# Antibody side chains against a mixed surface on 6-carboxy-5,6,7,8-tetrahydropterin synthase

This site on 6-carboxy-5,6,7,8-tetrahydropterin synthase posed a problem of mixed chemistry. Its helices and loops placed acidic and basic side chains beside aromatic and aliphatic ones, so an antibody Fv had to cover nonpolar surface without stranding charges away from water. All structures and effects on binding described here were calculated, not measured.

Target sequence: MRARIIKDFRFEAAQTLPNLPGDHKCTKMHGHSFKVEIAVEGEVNPQIGWVYDHAEISRAMKPIMDRLDHSYLNEIEGLENPTIEYMAAWLWKKLAPQLPGLCEIVIHETPNARCVFRGEL

Starting Fv: VH: EVQLVQSGAEVKKPGSSVKVSCKASGGTFRLDGYSWVRQAPGQGLEWMGAIRPHNRTINYAQKFQGRVTITADESTSTAYMELSSLRSEDTAVYYCARAEILSHHFAYWGQGTLVTVSS VL: NFMLTQPHSVSESPGKTVTISCTRSSGSIRRKYVQWYQQRPGSAPTTVIYEDNQRPSGVPDRFSGSIDSSSNSASLTISGLKTEDEADYYCQSFDVRGKVSVFGGGTKLTVL

Modelled complex:
């Protein structure tokens, strides 16, 4: 029996998108409430009854969320151009060594716009 | 596997220019960053500048601003560094170094190119 | 616009522990990644520590990295010192605002 479990995280941060044309509004500092979904999949352990311990996902994400929340993303190494596509890739690089079975990261910039990243660079 | 192969040693006169190449294989050329780092005889490592081809970001150390030009050719997976108005103190081994996407760690280095500036 | 200052040289006997410091001249080192490279004579540098305390595959666990925010410095520690560890060691950090990489001046490690 295989399943995918997903855990949600939220943080608020400011950003600029420096590689856009200078008259684009996102080249100026602005903020978002981001939602991040971390998906892990695999075989359901028949004794325990889960794919993976949710607490381990939270433990891996804790220091990352602490760095992201209430920050200016552009000051974080690797997020100098913090599109949700690059944020997802950045998260993947930090999480993949810690989370066996990591299969998908989703980042919502607004309720209506999201990036789905499956580790393909 | 990632490999960086640089062009051969050069001997130049003061006032001339040199252009060193760095051909990358393995990995994703356009997504990674390519830095140029020099080392004068008996001296330490000195960062000169970098390019990330995918977003066309080019940055130079202030010391070299106006004398160095860093470019990349995605079709050949080759980065270039050109240093103009050469002086004897520009005699050094010039390395290319590759950082993966979203990183500033130089995980891969070329073999180095000796540039000698002598009259 | 910061500098990274390293001691010019350090020495220690085989089997002992050595620590090489890397002090940042301005701005806090806190939450700034520091890399350490080893360079043997005639060779290109290779990474021994990246992102403060991470070891690349193939680097022995006797190499470790740390950050001391109170002294605004990073340290490379090599325990169980071997003669093959004799090399030059460079720290490196990225200036996010200036968009430049900065190397320390380098430290020559002698194993006596």
């Amino acid at each position: 029996m295989r399943a995918r479990i997903i855990k949600d995280f939220r943080f608020e941060a400011a950003q600029t998108l420096p590689n856009l044309p200078g008259d684009h509004k996102c080249t100026k500092m602005h903020g978002h409430s981001f939602k991040v979904e971390i998906a892990v999949e695999g075989e359901v352990n028949p004794q325990i009854g889960w794919v993976y311990d949710h607490a381990e996902i939270s433990r891996a994400m804790k220091p990352i969320m602490d760095r992201l929340d209430h920050s200016y993303l552009n000051e974080i190494e690797g997020l100098e151009n913090p599109t949700i596509e690059y944020m997802a890739a950045w998260l993947w690089k930090k999480l993949a060594p810690q989370l066996p079975g990591l299969c998908e990261i989703v980042i919502h910039e607004t309720p209506n716009a999201r990036c789905v990243f499956r580790g393909e660079l | 596997e990632v490999q960086l192969v640089q062009s051969g040693a050069e001997v130049k006169k003061p006032g001339s220019s040199v252009k060193v190449s760095c051909k990358a294989s393995g990995g994703t050329f356009r997504l990674d960053g390519y830095s140029w780092v020099r080392q004068a005889p008996g001296q330490g490592l000195e960062w000169m500048g970098a390019i990330r081809p995918h977003n066309r970001t080019i940055n130079y150390a202030q010391k070299f601003q106006g004398r160095v030009t860093i470019t990349a050719d995605e079709s050949t997976s080759t980065a270039y560094m050109e240093l103009s108005s050469l002086r004897s103190e520009d005699t050094a081994v010039y390395y290319c170094a590759r950082a993966e996407i979203l990183s500033h760690h130089f995980a891969y280095w070329g073999q180095g190119t000796l540039v000698t500036v002598s009259s | 616009n910061f500098m990274l200052t390293q001691p010019h040289s350090v020495s220690e006997s085989p089997g002992k522990t050595v620590t090489i410091s890397c002090t940042r001249s301005s701005g806090s080192i806190r939450r700034k990644y520091v890399q350490w490279y080893q360079q043997r004579p005639g060779s290109a540098p290779t990474t021994v520590i990246y992102e403060d305390n991470q070891r690349p595959s193939g680097v022995p666990d006797r190499f470790s990295g740390s950050i001391d925010s109170s002294s605004n410095s990073a340290s490379l520690t090599i325990s169980g010192l071997k003669t093959e560890d004799e090399a030059d060691y460079y720290c490196q950090s990225f200036d996010v605002r200036g968009k430049v990489s900065v190397f320390g001046g380098g430290t020559k490690l002698t194993v006596l």

Numbering runs sequentially along each chain. Each design was compared with its parent, the best design up to that point.

## CDR-L1 and the edges of the site

Design 1, combining VH p.Leu31Ile and VL p.Tyr33His, was a far poorer predicted binder. VH Leu31 had rested against target Leu121, while VL Tyr33 had packed against target Glu77, made a backbone hydrogen bond with it and hydrogen-bonded to target Lys94. The variant could not be placed reliably. Histidine may have been too short to replace tyrosine, but neither change was tested alone.

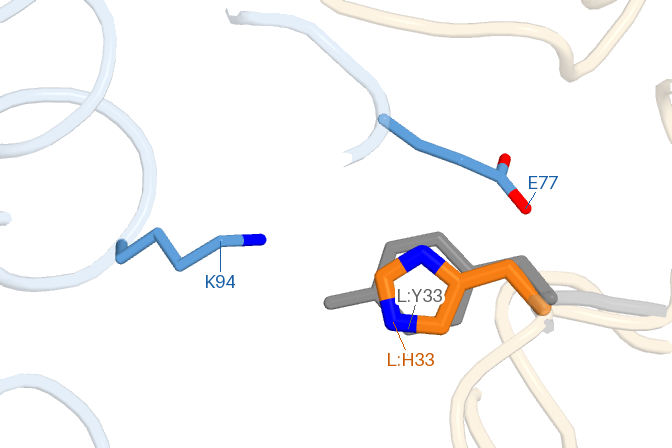
VL p.Tyr33His is overlaid on the parent's pose, with the old side chain gray, the new one orange, and target Glu77 and Lys94 blue. Each close-up shows one of several predicted models, with close polar atoms joined by dashes; a bond that most other predictions lack is treated as absent in the text.

Design 2, VL p.Lys32Tyr, was strongly disfavored by the calculation. The lysine had only grazed target Glu77, and no dependable binding geometry emerged for tyrosine. So slight a contact explained little, although a positive charge may have suited the nearby acidic residues.

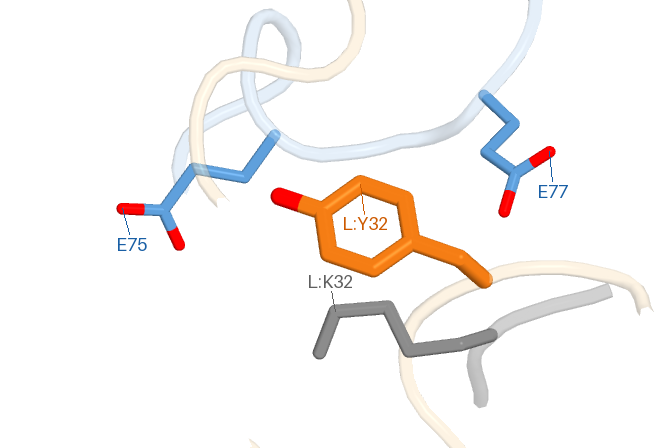
VL p.Lys32Tyr is overlaid on the parent's pose near target Glu75 and Glu77.

Design 3 paired VL p.Arg31Asp with VL p.Phe94Leu and was predicted to destabilize the complex severely. VL Arg31 had lain against target Arg67 despite their like charges, and VL Phe94 had brushed target Glu77 and Glu80. Aspartate offered a complementary charge, yet the variant had no reliable placement, and either change could have been responsible.

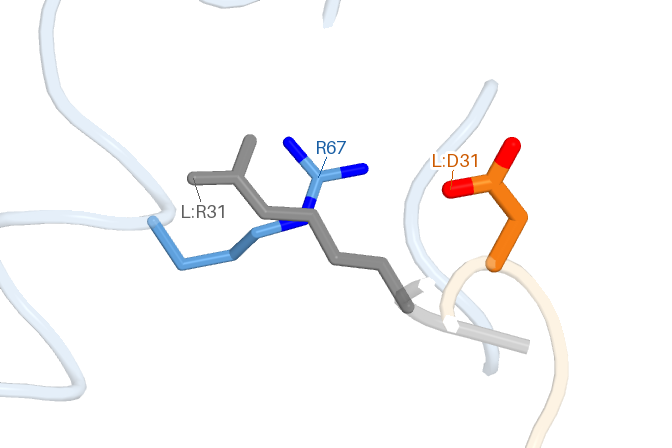
VL p.Arg31Asp is shown with target Arg67.

Design 4, VL p.Arg31Ala alone, was a much poorer predicted binder. Alanine removed both the like charge and the long side chain beside target Arg67, and the binding geometry became uncertain. Arginines can stack against one another, so their packing may have outweighed their repulsion.

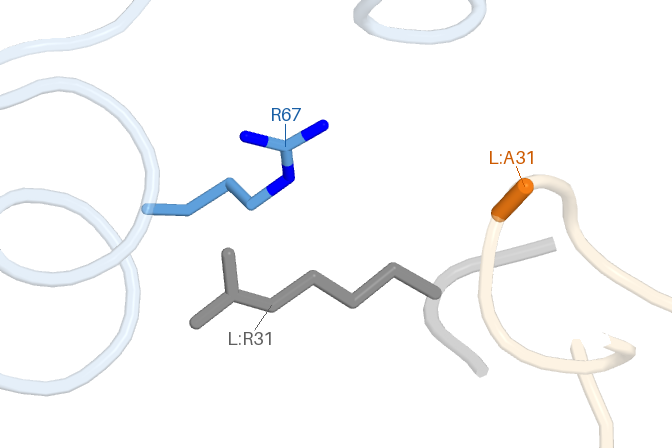
VL p.Arg31Ala is overlaid on the parent's pose beside target Arg67.

## CDR-H3 and the surface around target Lys93

Design 5, carrying VH p.Glu100Asp and VH p.His105Tyr, was heavily disfavored by the calculation. VH Glu100 had formed a salt bridge with target Lys93, whereas VH His105 had no persistent target contact. Aspartate keeps the charge with less reach, but without a trustworthy pose the cause stayed unresolved. The starting Fv remained the parent.

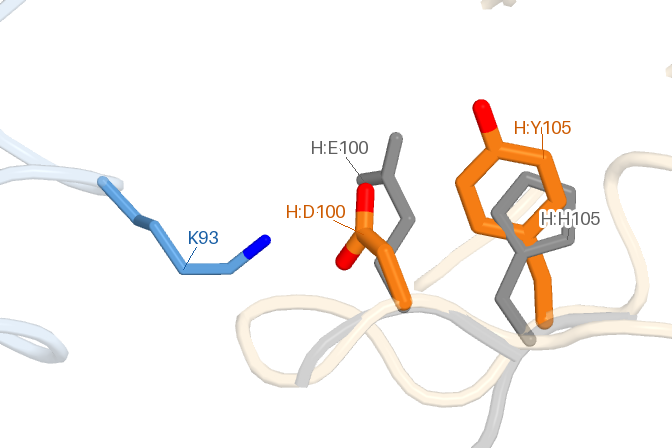
VH p.Glu100Asp and p.His105Tyr are overlaid on the parent's pose with target Lys93.

Design 6, carrying VH p.Ile101Phe and VH p.His105Tyr, was a better predicted binder and became the parent. Isoleucine had packed against target Leu121, and phenylalanine reached target Tyr86 as well. VH Tyr105 made no lasting target contact, and VH His54 lost its hydrogen bond to target Tyr86. The broader nonpolar coverage by phenylalanine was a plausible explanation, though that change was not isolated.

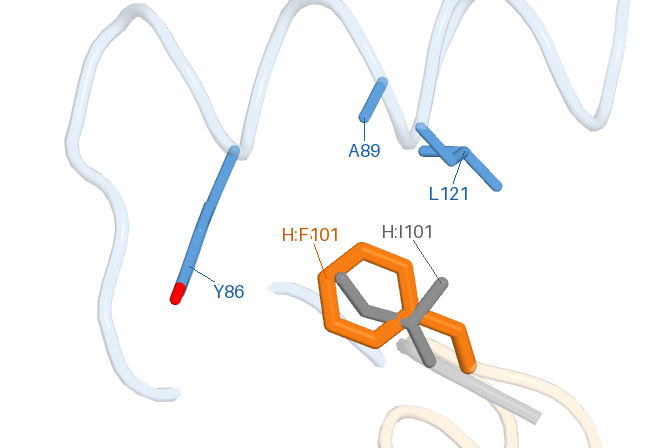
VH p.Ile101Phe is shown among target Tyr86, Ala89 and Leu121.

Design 7 joined VH p.Ala99Ser to VH p.Glu100Asp and left predicted binding about unchanged. Neither residue at VH position 99 steadily engaged the target. The salt bridge to target Lys93 dwindled to a glancing contact, while VH His54 regained its hydrogen bond to target Tyr86. Either these effects offset each other or the bridge mattered little in this parent. Neither change was kept.

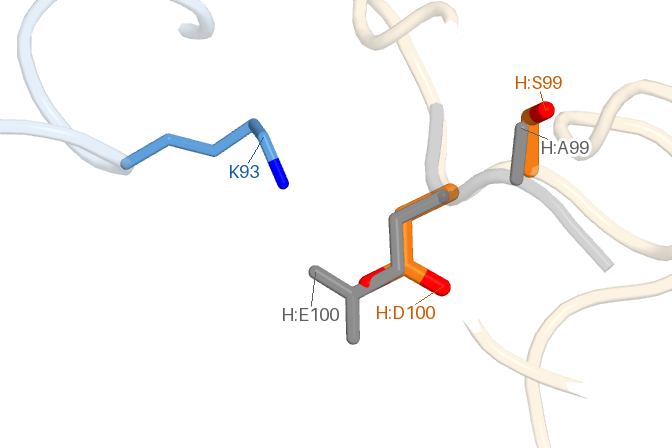
VH p.Glu100Asp and p.Ala99Ser are shown with target Lys93.

## Around target Tyr86, with accompanying VL positions

Design 8, VH p.Asn55Phe, was predicted to stabilize the complex and became the parent. In CDR-H2, asparagine had made no consistent target contact, but phenylalanine lay against target Tyr86. The hydrogen bond from VH His54 to that tyrosine also returned. The new ring probably helped by covering aromatic surface, and perhaps by steadying its neighbor.

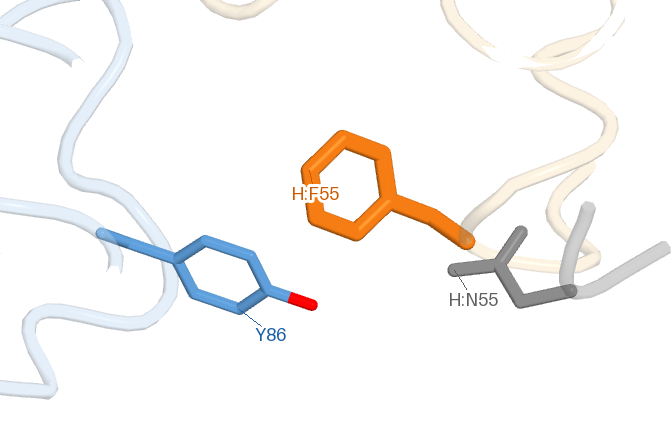
VH p.Asn55Phe is shown beside target Tyr86.

Design 9, with VH p.Phe101Leu and VL p.Phe94Tyr, was a poorer predicted binder. Leucine lost the ring's contact with target Tyr86 and only skimmed target Lys93 and Leu121. In CDR-L3, VL Tyr94 packed against target Glu77, which phenylalanine had hardly reached. The lost VH packing seemed the likelier cause, although the VL change could have contributed.

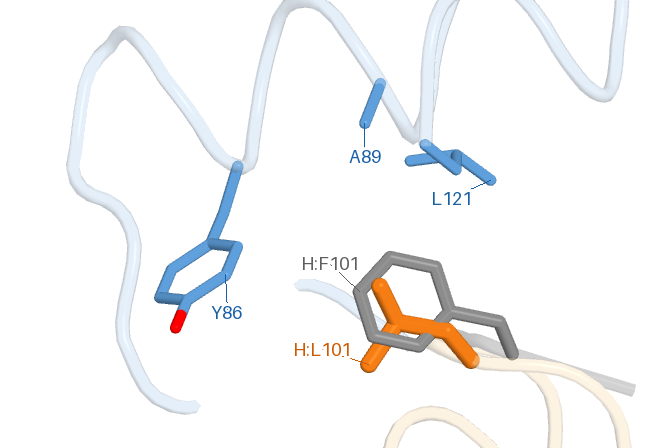
VH p.Phe101Leu is shown among target Tyr86, Ala89 and Leu121.

Design 10 combined VH p.Phe55Tyr with VL p.Tyr33Arg, and the calculation strongly disfavored it. VH Phe55 had covered target Tyr86, while VL Tyr33 had engaged target Arg67, Glu77 and Lys94. No convincing pose remained. Arginine would have replaced a ring with a positive charge near basic target residues, a plausible penalty that could not be separated from the added VH hydroxyl.

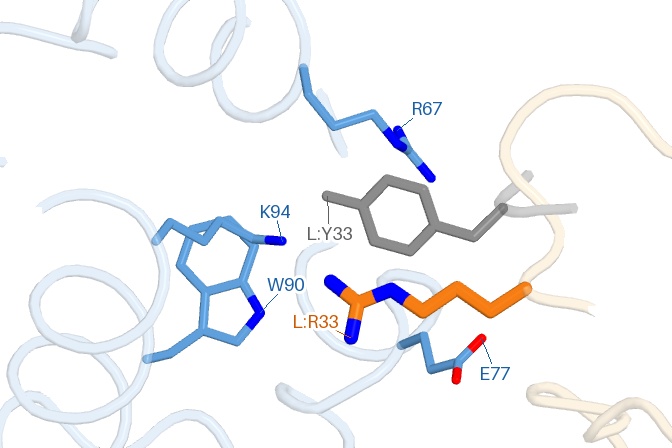
VL p.Tyr33Arg is shown with target Arg67, Glu77, Trp90 and Lys94.

Design 11, VH p.His54Tyr, was roughly neutral in the calculation and was not retained. Tyrosine preserved the packing against target Tyr86 but not the hydrogen bond, and VH Phe101 lost its contact with that residue. Meanwhile, VL Arg31 gained hydrogen bonds to the backbone of target Asp69 and His70, and packing against target Ser71. These gains may have balanced the losses.

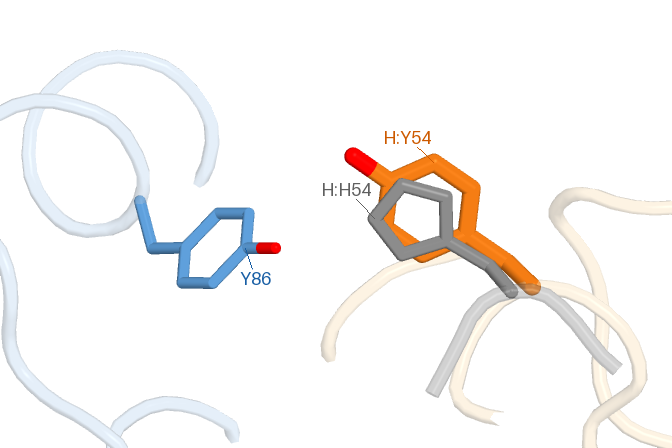
VH p.His54Tyr is shown beside target Tyr86.

Design 12, VH p.Leu102Phe, was predicted to destabilize the complex. Both CDR-H3 side chains sat against target Gly78, Tyr86, Ala89 and Trp90. With the ring present, however, VH Phe101 traded target Tyr86 for Lys93, VH Ser103 gained a hydrogen bond to that lysine, and VL Glu51 lost its salt bridge to target Lys94. The extra bulk apparently disturbed the surrounding fit, and leucine was kept.

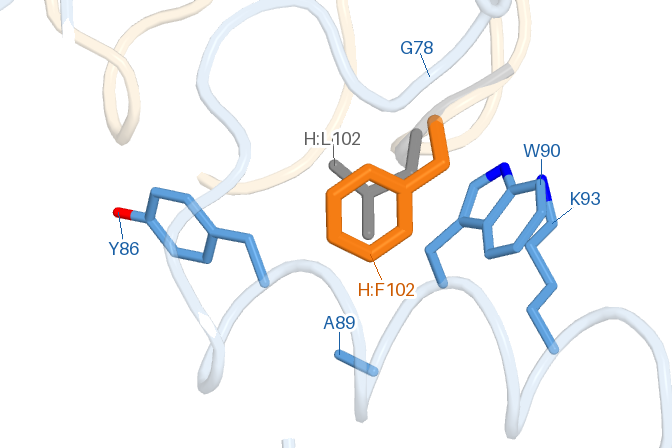
VH p.Leu102Phe is shown with target Gly78, Tyr86, Ala89, Trp90 and Lys93.

## The charged surface facing VL

Design 13, VL p.Phe94Lys, was a far poorer predicted binder. Phenylalanine had made only marginal contact with target Glu77 and Glu80, and despite those opposite charges, the lysine variant could not be positioned with confidence. The contacts did not explain this result, though the ring may have supported the antibody's own loops.

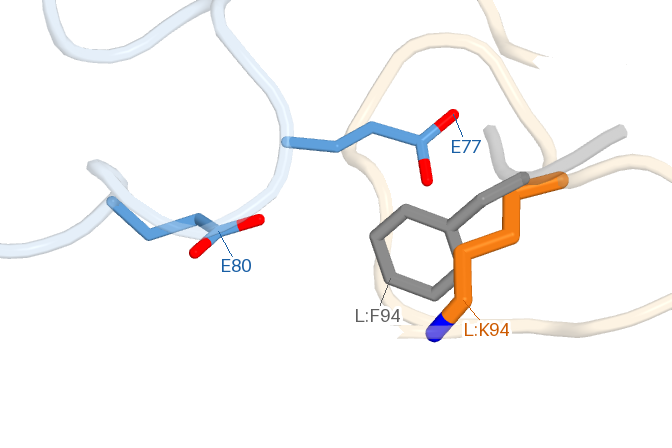
VL p.Phe94Lys is shown near target Glu77 and Glu80.

Design 14, pairing VL p.Arg31Met with VL p.Glu51Val, was predicted to destabilize the complex greatly. Methionine still lay against target Arg67 but lacked the parent's backbone hydrogen bond there. Valine in CDR-L2 removed the salt bridge to target Lys94, and VL Tyr33 lost its hydrogen bonds to target Glu77 and Lys94. Together, the nonpolar replacements appeared to dismantle a polar network.

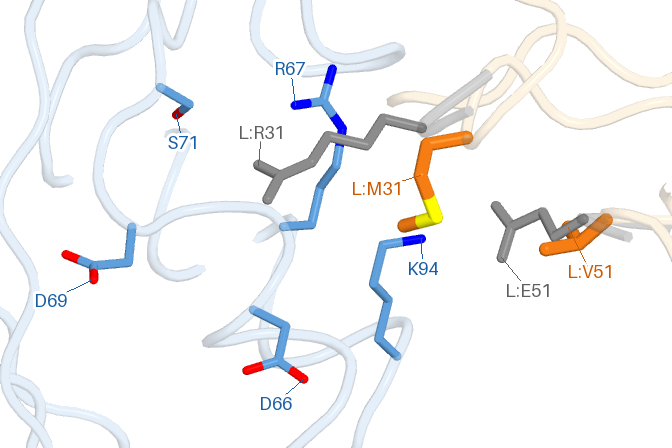
VL p.Arg31Met and p.Glu51Val are shown with target Asp66, Arg67, Asp69, Ser71 and Lys94.

Design 15, pairing VH p.Phe55Ile with VL p.Glu51Gln, was strongly disfavored by the calculation. Isoleucine merely brushed target Asn19 and Tyr86, where phenylalanine had packed against the latter. Glutamine, similar to glutamate in size but neutral, no longer held target Lys94, and VH His104 lost its packing against target Glu77. Losing the ring, the charge or both could have accounted for the result.

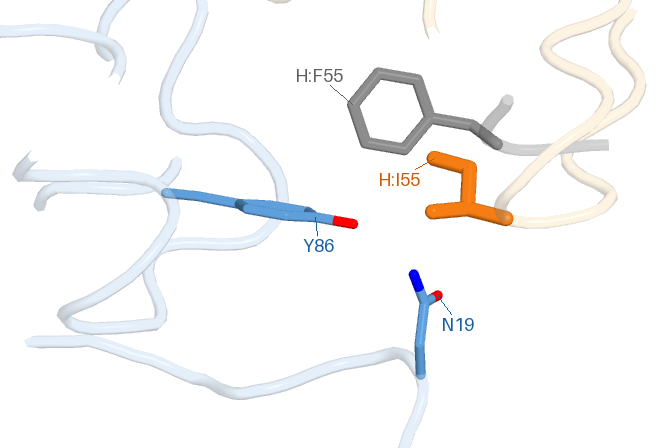
VH p.Phe55Ile is shown with target Asn19 and Tyr86.

## The whole interface

Design 8 was the best overall and a far better predicted binder than the start. It carried VH p.Asn55Phe, p.Ile101Phe and p.His105Tyr, and its interface was modelled with moderate confidence.

Final Fv: VH: EVQLVQSGAEVKKPGSSVKVSCKASGGTFRLDGYSWVRQAPGQGLEWMGAIRPHFRTINYAQKFQGRVTITADESTSTAYMELSSLRSEDTAVYYCARAEFLSHYFAYWGQGTLVTVSS VL: NFMLTQPHSVSESPGKTVTISCTRSSGSIRRKYVQWYQQRPGSAPTTVIYEDNQRPSGVPDRFSGSIDSSSNSASLTISGLKTEDEADYYCQSFDVRGKVSVFGGGTKLTVL

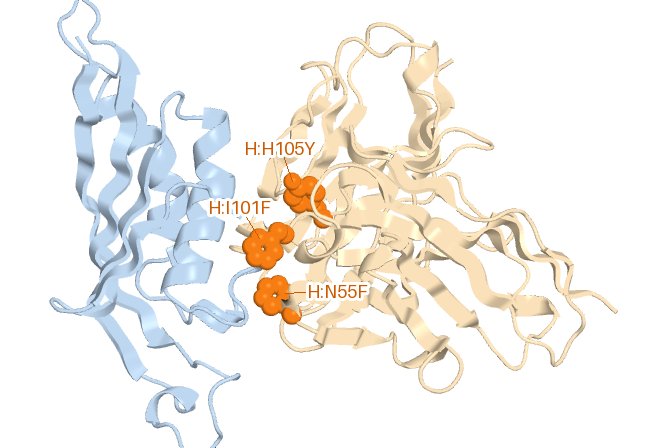
The final complex is shown with the target pale blue, the binder pale orange and side chains that differ from the start as orange spheres.

On VH, the predictions favored aromatic rings at positions 55 and 101 against target Tyr86, with the latter also reaching target Leu121. They preferred leucine to a bulkier ring at VH position 102, beside target Ala89 and Trp90. VH position 54 accepted histidine or tyrosine, while evidence on shortening VH Glu100 was mixed.

On VL, they favored keeping Arg31 against target Arg67, Tyr33 between target Glu77 and Lys94, and acidic Glu51 opposite that lysine, although the evidence for the last two came from paired changes. They argued against choosing residues by the nearest charge alone, or treating lightly contacting residues such as VL Lys32 and Phe94 as free to vary.